# Minibinder substitutions against a replicative DNA helicase

The target is the replicative DNA helicase from Alteromonadales, possibly a single domain of it.

Target sequence: MHKEQFGEVESIKKPPHYEAIHQLALDIVNANNKQQEWVAYNQIKEICDKFAGTPLDHPFQWETLADFTYQKPEVALSYYFKALELATLLELEDYLASINFAIAENYLEKADKALALNFANTALTFTEQTADDELQLEINELILEANSLP

Starting binder: SLEKKRKNLRKTAKRIEQLKAAIDDYEAKVASGEMEAKPEEDQAAALKGYYGEKRLFRIAKKLYRDLAAQ

Computed backbone of the complex, before any changes:
Amino acid sequence: MHKEQFGEVESIKKPPHYEAIHQLALDIVNANNKQQEWVAYNQIKEICDKFAGTPLDHPFQWETLADFTYQKPEVALSYYFKALELATLLELEDYLASINFAIAENYLEKADKALALNFANTALTFTEQTADDELQLEINELILEANSLP
Amino acid sequence: SLEKKRKNLRKTAKRIEQLKAAIDDYEAKVASGEMEAKPEEDQAAALKGYYGEKRLFRIAKKLYRDLAAQ
């Protein structure tokens, strides 16, 4: 351990609602019916809405909400852009990598080559700073797929 | 332990790959006419499985990297 900035302080700030959001994501995945899924999804949304614009705002809950908004891609994109704004402000490189990649995935699904490549290359740049080899592989595969678009 | 968490991440990554391959295979077969499209409800359930596991995997990976950096 050492002590360039804050010494014993974490190098990455933990999300203020980590445990609640993580459990709600588990509840969505493990839900036995649509009502249980919808209840858990809406509780994530309530946390996002309640703390938006406060010191307890964070890209973690917005990215999680966006990931589970897959049936409404334009709404999911709006949530990803909220997460991106916060990750940029807080300088959270792991989030900048994963959020830019998720946005690139959305534009690839829409067959938008230019935007898919733009966000994918941005995500790739951040993975170089975090040494996330697995995400780099995913991003490079996405770039190859996007380049095959007309 | 840290090693146990790494092993669980590898298992989850494998499951995600399997879910993606199954979705891609289904979509290819529908596009070629080999298979008829399933009801929307069944397709939505498959997508929930895939995206849900991807989200859980990313949450676990962020935690693992934070612990490993210390």

All structures and binding outcomes here are predictions from computer-modelled interfaces, not measurements.

## The binder's two helices

The first mutant, R6L/E53D, replaces Arg6 in the binder's first helix and shortens Glu53 in its second. The starting design has no reliable placement on the target, so neither residue has known partners. The predicted verdict is detrimental. The mutant cannot be placed reliably either, leaving no contacts to explain the result.

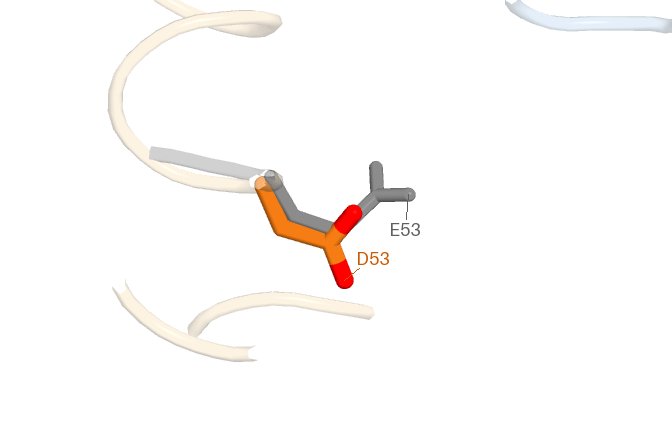
E53D, with the old binder laid onto the new pose, the old side chain gray and the new one orange; target residues, blue elsewhere, are too distant to be drawn. The close-ups each come from a single predicted structure, whose polar contacts are dashed; a bond that most other predictions lack is treated as absent in the text.

E53F/K62A makes the binder's Glu53 and Lys62 nonpolar; both lie in helix 2, with no established contacts. It is flagged in prediction as probably looser than the running best, still the starting design. Its binding mode remains uncertain, as does the cause.

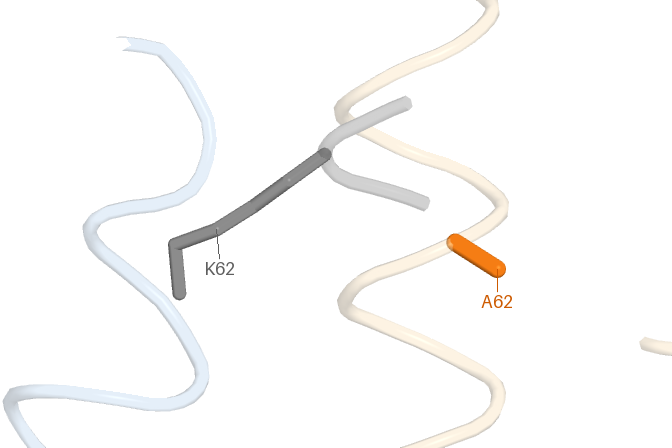
K62A, with the old binder laid onto the new pose and no target residue near enough to draw.

K62G/L63Y removes the binder's Lys62 side chain and makes neighbouring Leu63 aromatic, again at positions without known partners. With these substitutions, the binder is expected to bind less strongly. No dependable pose emerges. Glycine may destabilize the helix, but its effect is not isolated.

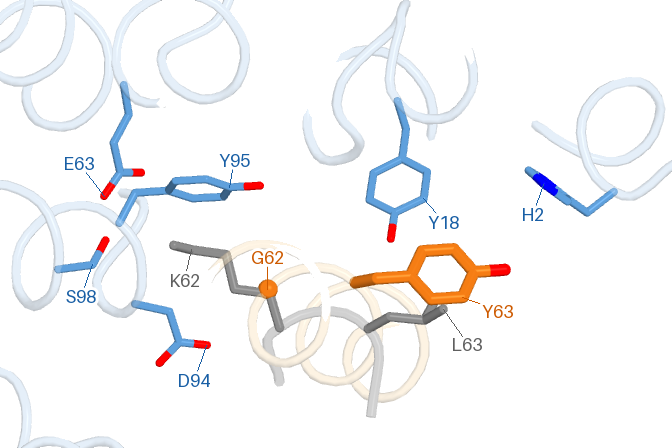
K62G/L63Y, with target residues including Tyr18, Glu63, Asp94 and Tyr95.

Y51F/R55M takes the hydroxyl from Tyr51 and the charge from Arg55 in binder helix 2, where contacts are still undefined. It is likely a setback. The placement stays unresolved and offers no explanation.

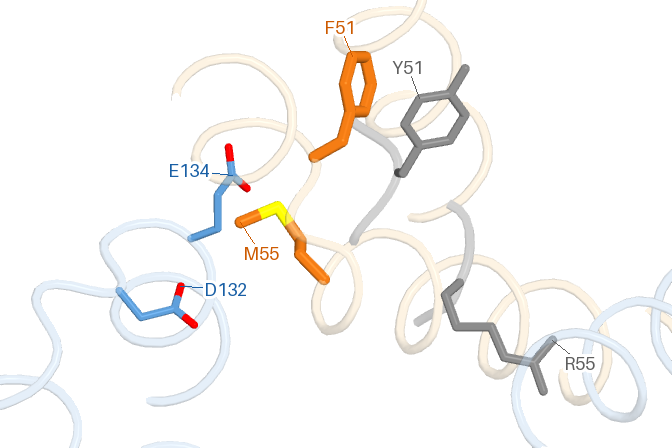
Y51F/R55M, with the old binder laid onto the new pose near target Asp132 and Glu134.

E17R/K62R puts arginine in place of the binder's Glu17 in helix 1 and Lys62 in helix 2, neither with assigned partners. The computed verdict is highly beneficial, and both substitutions are carried forward in the new running best. Binder Arg62 forms salt bridges with target Glu63 and Asp94, rests against Tyr95 and hydrogen-bonds to Ser98. Binder Arg17 only grazes target Glu134. Arginine's broad guanidinium group plausibly suits the polar site around position 62, though reversing the charge at 17 may also help against this acidic target.

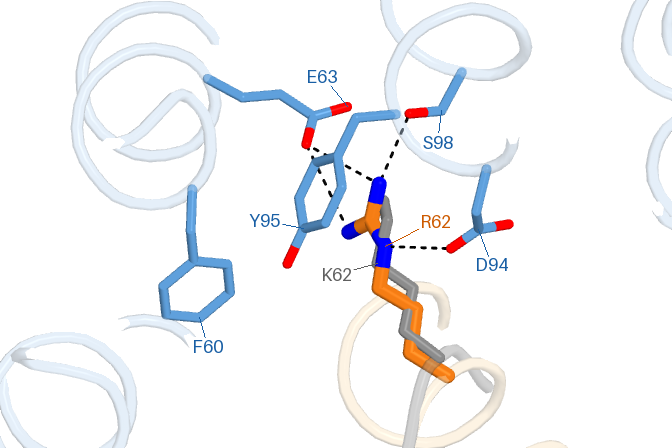
K62R, with target Phe60, Glu63, Asp94, Tyr95 and Ser98.

## The target's acidic patches and Tyr70

A13H/L47F enlarges binder Ala13 in helix 1, which brushes target Glu134, and binder Leu47 in helix 2, which lies against target Tyr70. The prediction flags it as probably looser than the running best. His13 meets target Glu134 and hydrogen-bonds to Glu138, Phe47 stays on target Tyr70, and binder Arg65 reaches target Asp94. These added contacts do not explain the decline.

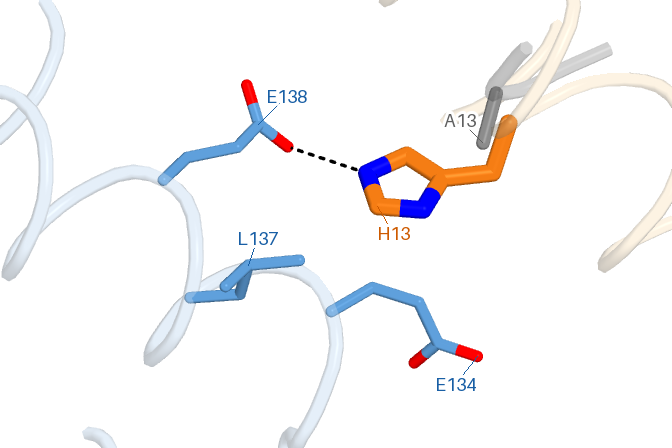
A13H, with target Glu134, Leu137 and Glu138.

F57W/R62V changes binder Phe57, a helix 2 residue that skims target Glu134, and binder Arg62, which engages target Glu63, Asp94, Tyr95 and Ser98. So edited, the binder is predicted to bind less strongly. Trp57 spreads over target Glu134, Leu135 and Glu138, but Val62 keeps only faint contact with target Tyr95. Binder Arg58 gains a salt bridge to target Asp67, while binder Leu56 leaves target Ala25. Losing the arginine's polar network probably outweighs the gains.

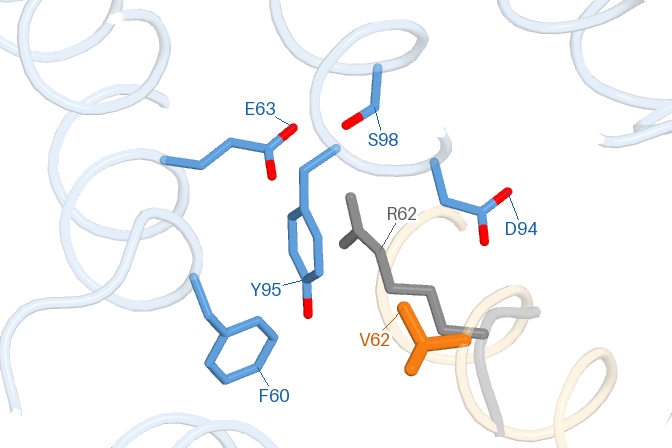
R62V, with target Phe60, Glu63, Asp94, Tyr95 and Ser98.

L56E/R62K puts an acid at binder Leu56, which sits in helix 2 against target Ala25, Leu26 and Val29, and returns the salt-bridging Arg62 to lysine. It is likely a major setback. Glu56 hardly reaches target His22 and Leu26, and Lys62 lies against target Asp94 and Tyr95 without the former polar bonds. A carboxylate is presumably a poor match for the hydrophobic patch, although either substitution could drive the loss.

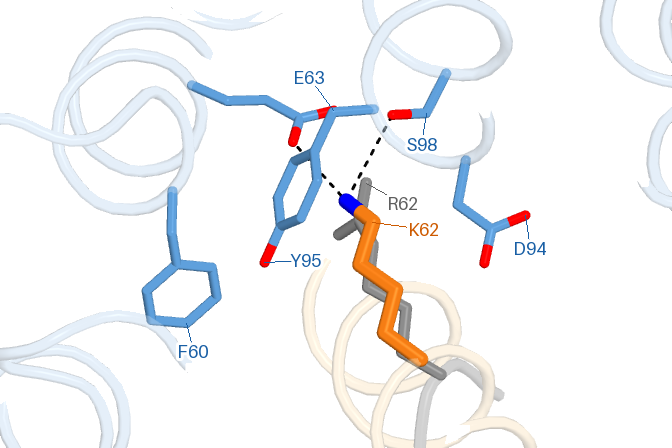
R62K, with target Phe60, Glu63, Asp94, Tyr95 and Ser98.

L47M/K48L alters neighbours early in binder helix 2. Leu47 touches target Tyr70, while Lys48 hydrogen-bonds to the target's Ile28 backbone, contacts Val29 and pairs with Glu37. The variant scores as strongly detrimental in prediction. Met47 retains target Tyr70, but Leu48 turns to target Phe68 and Tyr70. Leucine can supply neither the lysine's hydrogen bond nor its salt bridge, which seems the likeliest cost.

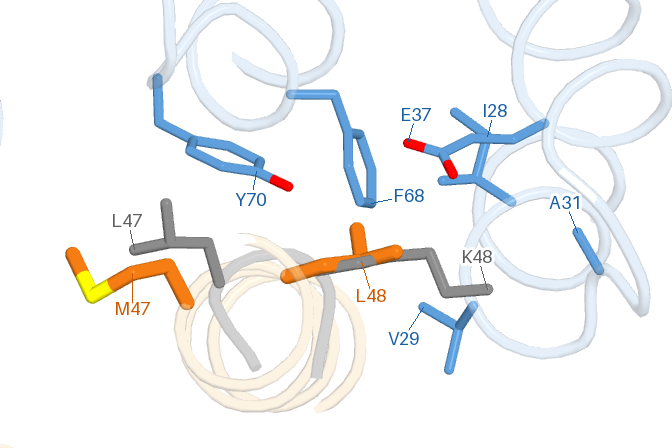
L47M/K48L, with target Ile28, Val29, Glu37, Phe68 and Tyr70.

L47W/R62K replaces binder Leu47, on target Tyr70, and binder Arg62, between target Glu63 and Asp94. It is flagged as probably far looser than the running best in the models. Trp47 finds no lasting partner. Lys62 keeps target Glu63, Tyr95 and Ser98 but misses Asp94. With much of that network surviving, a poor fit of the bulky tryptophan may account for part of the drop.

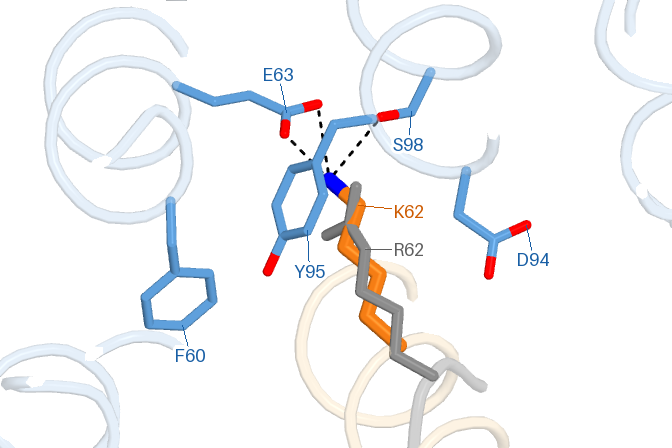
R62K, shown among target Phe60, Glu63, Asp94, Tyr95 and Ser98.

R58K/R62E changes binder Arg58, which lies on target Phe101 and pairs with Glu138, and reverses the charge of binder Arg62 beside target Glu63 and Asp94. This binder is expected to bind less strongly. Glu62 keeps only a hydrogen bond to target Tyr95, and Lys58 moves onto target Glu63, Tyr95 and Ser98. Binder Ala13 and Tyr50 gain contacts with target Glu134 and Glu105 respectively, while binder Leu56 loses target Ala25. The target's acids probably repel Glu62, with Lys58 perhaps partly compensating.

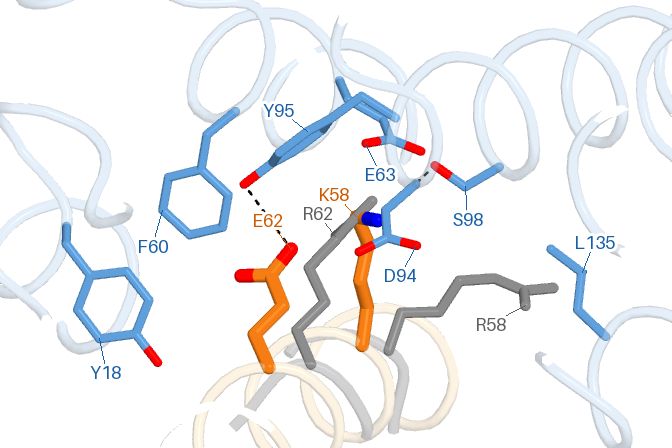
R58K/R62E, with target residues including Glu63, Asp94, Tyr95 and Ser98.

## Along binder helix 2

Y51R/K61M replaces binder Tyr51, which rests on target Tyr70, and binder Lys61, which forms a salt bridge with target Asp132. It is likely a step back. Arg51 stays on target Tyr70 and pairs with Glu105, whereas Met61 merely brushes target Glu134. Binder Lys48 also reaches target Tyr70, and binder Lys54 pairs with target Glu138. These gains apparently do not make up for the lost aromatic ring, the lost Asp132 bridge, or both.

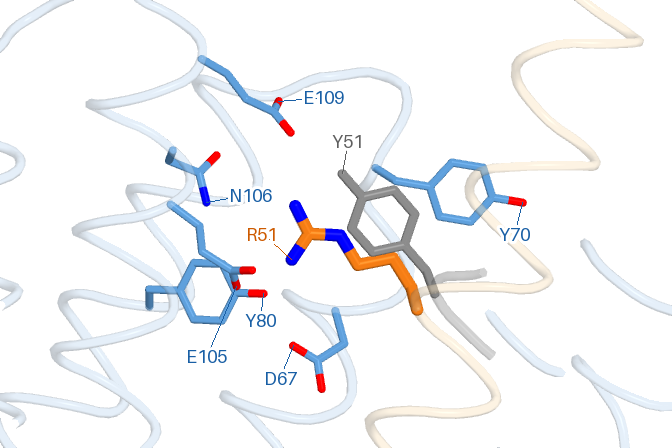
Y51R, with target residues including Asp67, Tyr70 and Glu105.

G52L/F57Y adds a side chain at binder Gly52, in slight contact with target Val29 and Phe68, and a hydroxyl to binder Phe57, near target Glu134. The computed verdict is severely detrimental. Leu52 presses on target Phe68 and Tyr70, Tyr57 hydrogen-bonds to target Glu134, and the binder shifts. Salt bridges form elsewhere, but binder Leu47 loses target Tyr70 and binder Lys48 loses target Ile28 and Val29. The leucine may act as a wedge where glycine allows a close approach.

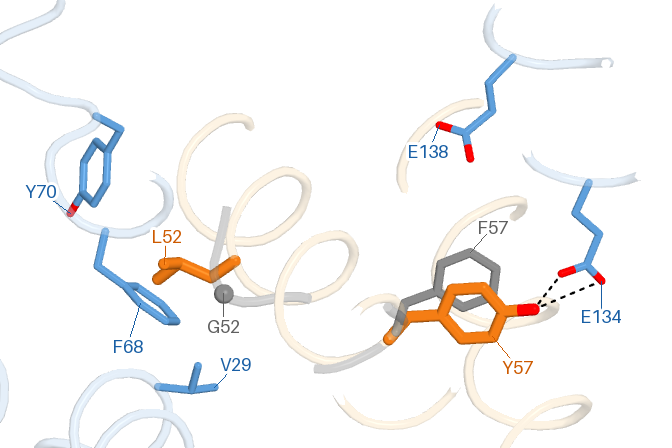
G52L/F57Y, with target Val29, Phe68, Tyr70, Glu134 and Glu138.

Y51R/L63N again replaces binder Tyr51 on target Tyr70, now along with binder Leu63, which scarcely meets target Tyr18. The prediction flags it as probably looser than the running best. Arg51 lies against target Asp67 and Tyr70 and hydrogen-bonds to Tyr80, while Asn63 remains marginal. Both Arg51 mutants fall behind, suggesting a preference for tyrosine, but neither isolates it, and asparagine is also a poor helix former.

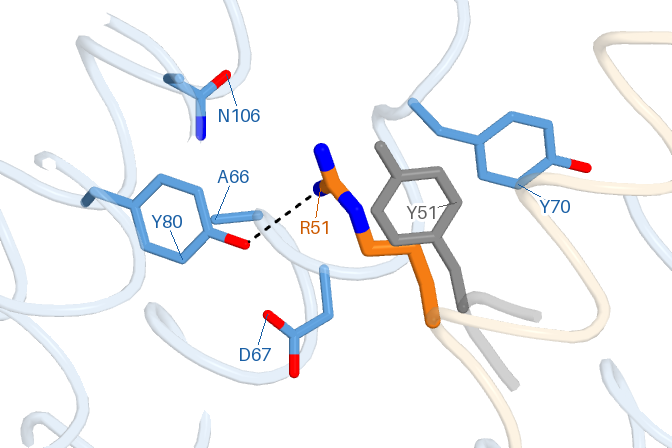
Y51R, with target Ala66, Asp67, Tyr70, Tyr80 and Asn106.

## Around target Asp94 and Asp132

K61R/R62Y changes binder Lys61, paired with target Asp132, and binder Arg62, which contacts target Glu63, Asp94, Tyr95 and Ser98. With this pair, the binder is predicted to bind much more strongly. It becomes the running best, retaining E17R.

Tyr62 nestles against target Phe60, Glu63, Asp94, Tyr95 and Ser98, hydrogen-bonding to Glu63 and Ser98. Arg61 bridges target Asp94 and Asp132, bonds to the Asp94 backbone and touches Leu135. In helix 1, binder Arg6 and Arg17 gain salt bridges to target Glu134 and Glu138 respectively, though helix 2 loses some packing on target Ala25 and Val29. The substitutions may cooperate: arginine takes over the Asp94 bridge, while tyrosine fills the site and preserves polar bonding.

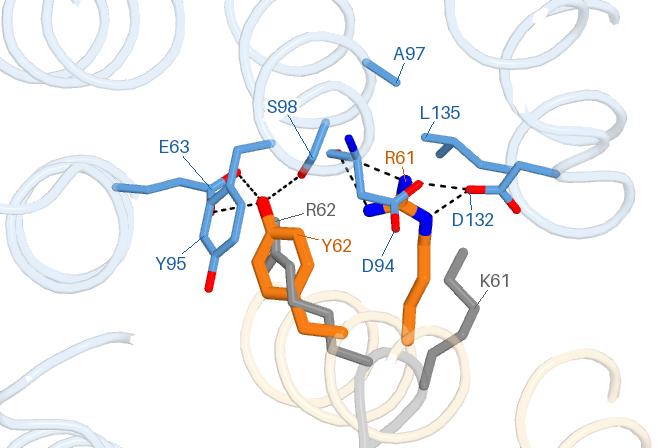
K61R/R62Y, with target Glu63, Asp94, Tyr95, Ser98, Asp132 and Leu135.

L9H/Y62L replaces binder Leu9, which leans on target Glu134 from helix 1, and binder Tyr62, hydrogen-bonded to target Glu63 and Ser98. It is likely a large setback. His9 adds a hydrogen bond to target Glu134, but Leu62 reaches only target Asp94 and Tyr95. Binder Arg6 and Arg17 lose their salt bridges, although Arg61 gains one to target Glu138. Hydrophobicity alone seems insufficient at position 62, and the disturbance along helix 1 may contribute.

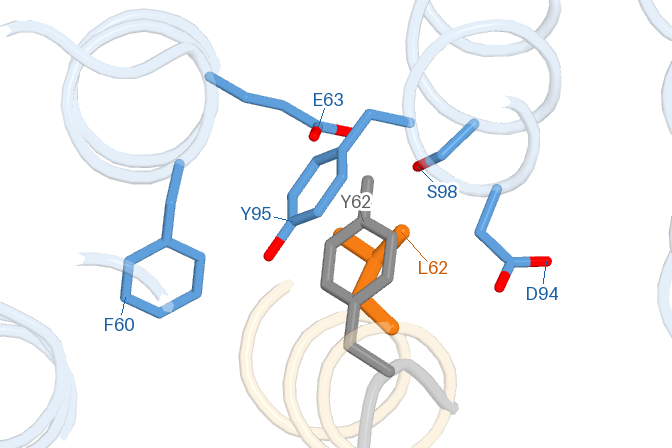
Y62L, with target Phe60, Glu63, Asp94, Tyr95 and Ser98.

R58I/R61K replaces binder Arg58, now paired with target Glu63, Asp67 and Glu105, and binder Arg61, which spans target Asp94 and Asp132. The predicted verdict is strongly detrimental. The binder adopts a different pose, with Ile58 on target Asp67, Phe68 and Tyr70, and Lys61 just grazing target Ala102. The two arginines' salt bridges probably help hold helix 2 in register.

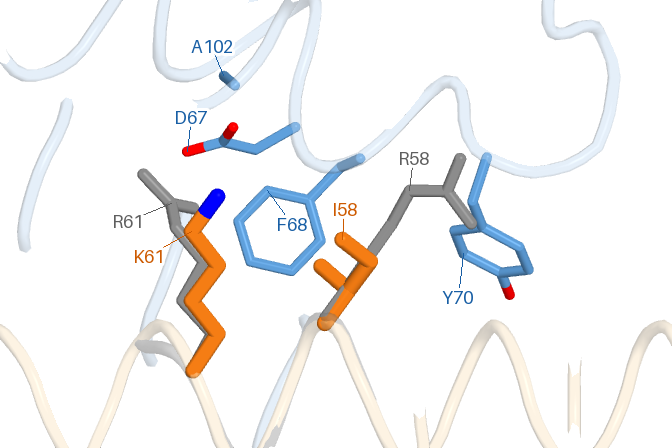
R58I/R61K, with the old binder laid onto the new pose near target Asp67, Phe68, Tyr70 and Ala102.

R61K/Y62K puts lysine at both binder Arg61, between target Asp94 and Asp132, and binder Tyr62, in the site lined by target Phe60, Tyr95 and Ser98. It is flagged in prediction as probably much looser than the running best. Lys61 keeps only target Asp132, while Lys62 pairs with target Glu63 and touches Tyr95. Binder Arg6, Arg17 and Lys48 also lose contacts. Neither new lysine engages target Asp94, suggesting that shape and hydrogen-bond geometry matter beyond positive charge.

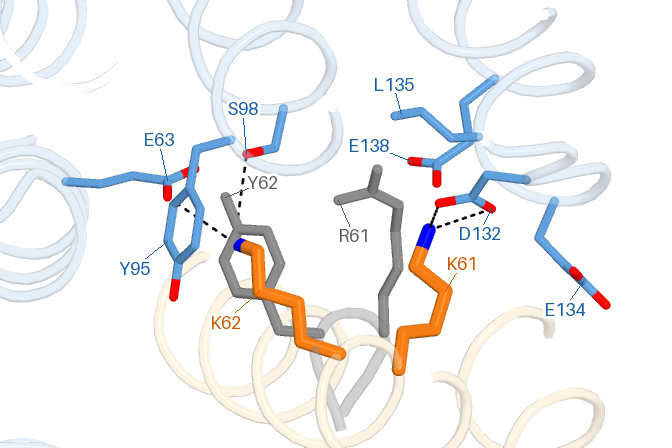
R61K/Y62K, with target residues including Glu63, Tyr95, Ser98 and Asp132.

## The whole interface

The best design overall is E17R/K61R/K62Y relative to the start. It is predicted to bind far better than the starting design, with a confidently modelled interface.

Final binder: SLEKKRKNLRKTAKRIRQLKAAIDDYEAKVASGEMEAKPEEDQAAALKGYYGEKRLFRIARYLYRDLAAQ

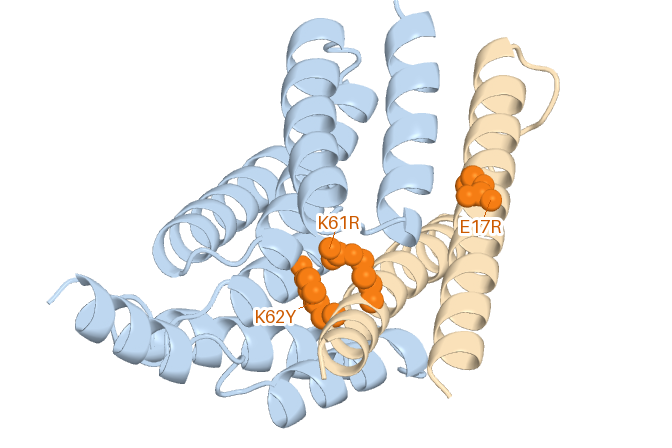
The final complex, with the target pale blue, the binder pale orange and the E17R/K61R/K62Y side chains as orange spheres.

The predictions favor a positively charged helical face with a few well-fitted aromatic and nonpolar residues. Binder position 62 does best with tyrosine, offering a ring and a hydroxyl, alongside arginine at 61 to span target Asp94 and Asp132. Binder Arg55 and Arg58 meet target Glu63 and Asp67, with Lys54 and Arg65 extending the binder's salt bridges. On helix 1, Arg6, Arg17 and Lys20 pair with target Glu134, Glu138 and Glu145 respectively.

The models also favor keeping binder Lys48 for backbone hydrogen bonds around target Ile28, binder Leu47 and Tyr51 against target Tyr70, and binder Leu56 on target Leu26 and Val29. Binder Ile59, never varied, covers target Tyr18, His22 and Phe60.

Because every mutant changes two residues, these preferences are inferences. The predictions argue against lysine, aliphatic or acidic residues at binder position 62, nonpolar replacements at 48, 58 or 61, an acid at 56, and added bulk at 47 or 52. Extra contacts elsewhere seldom make up for disturbing these positions.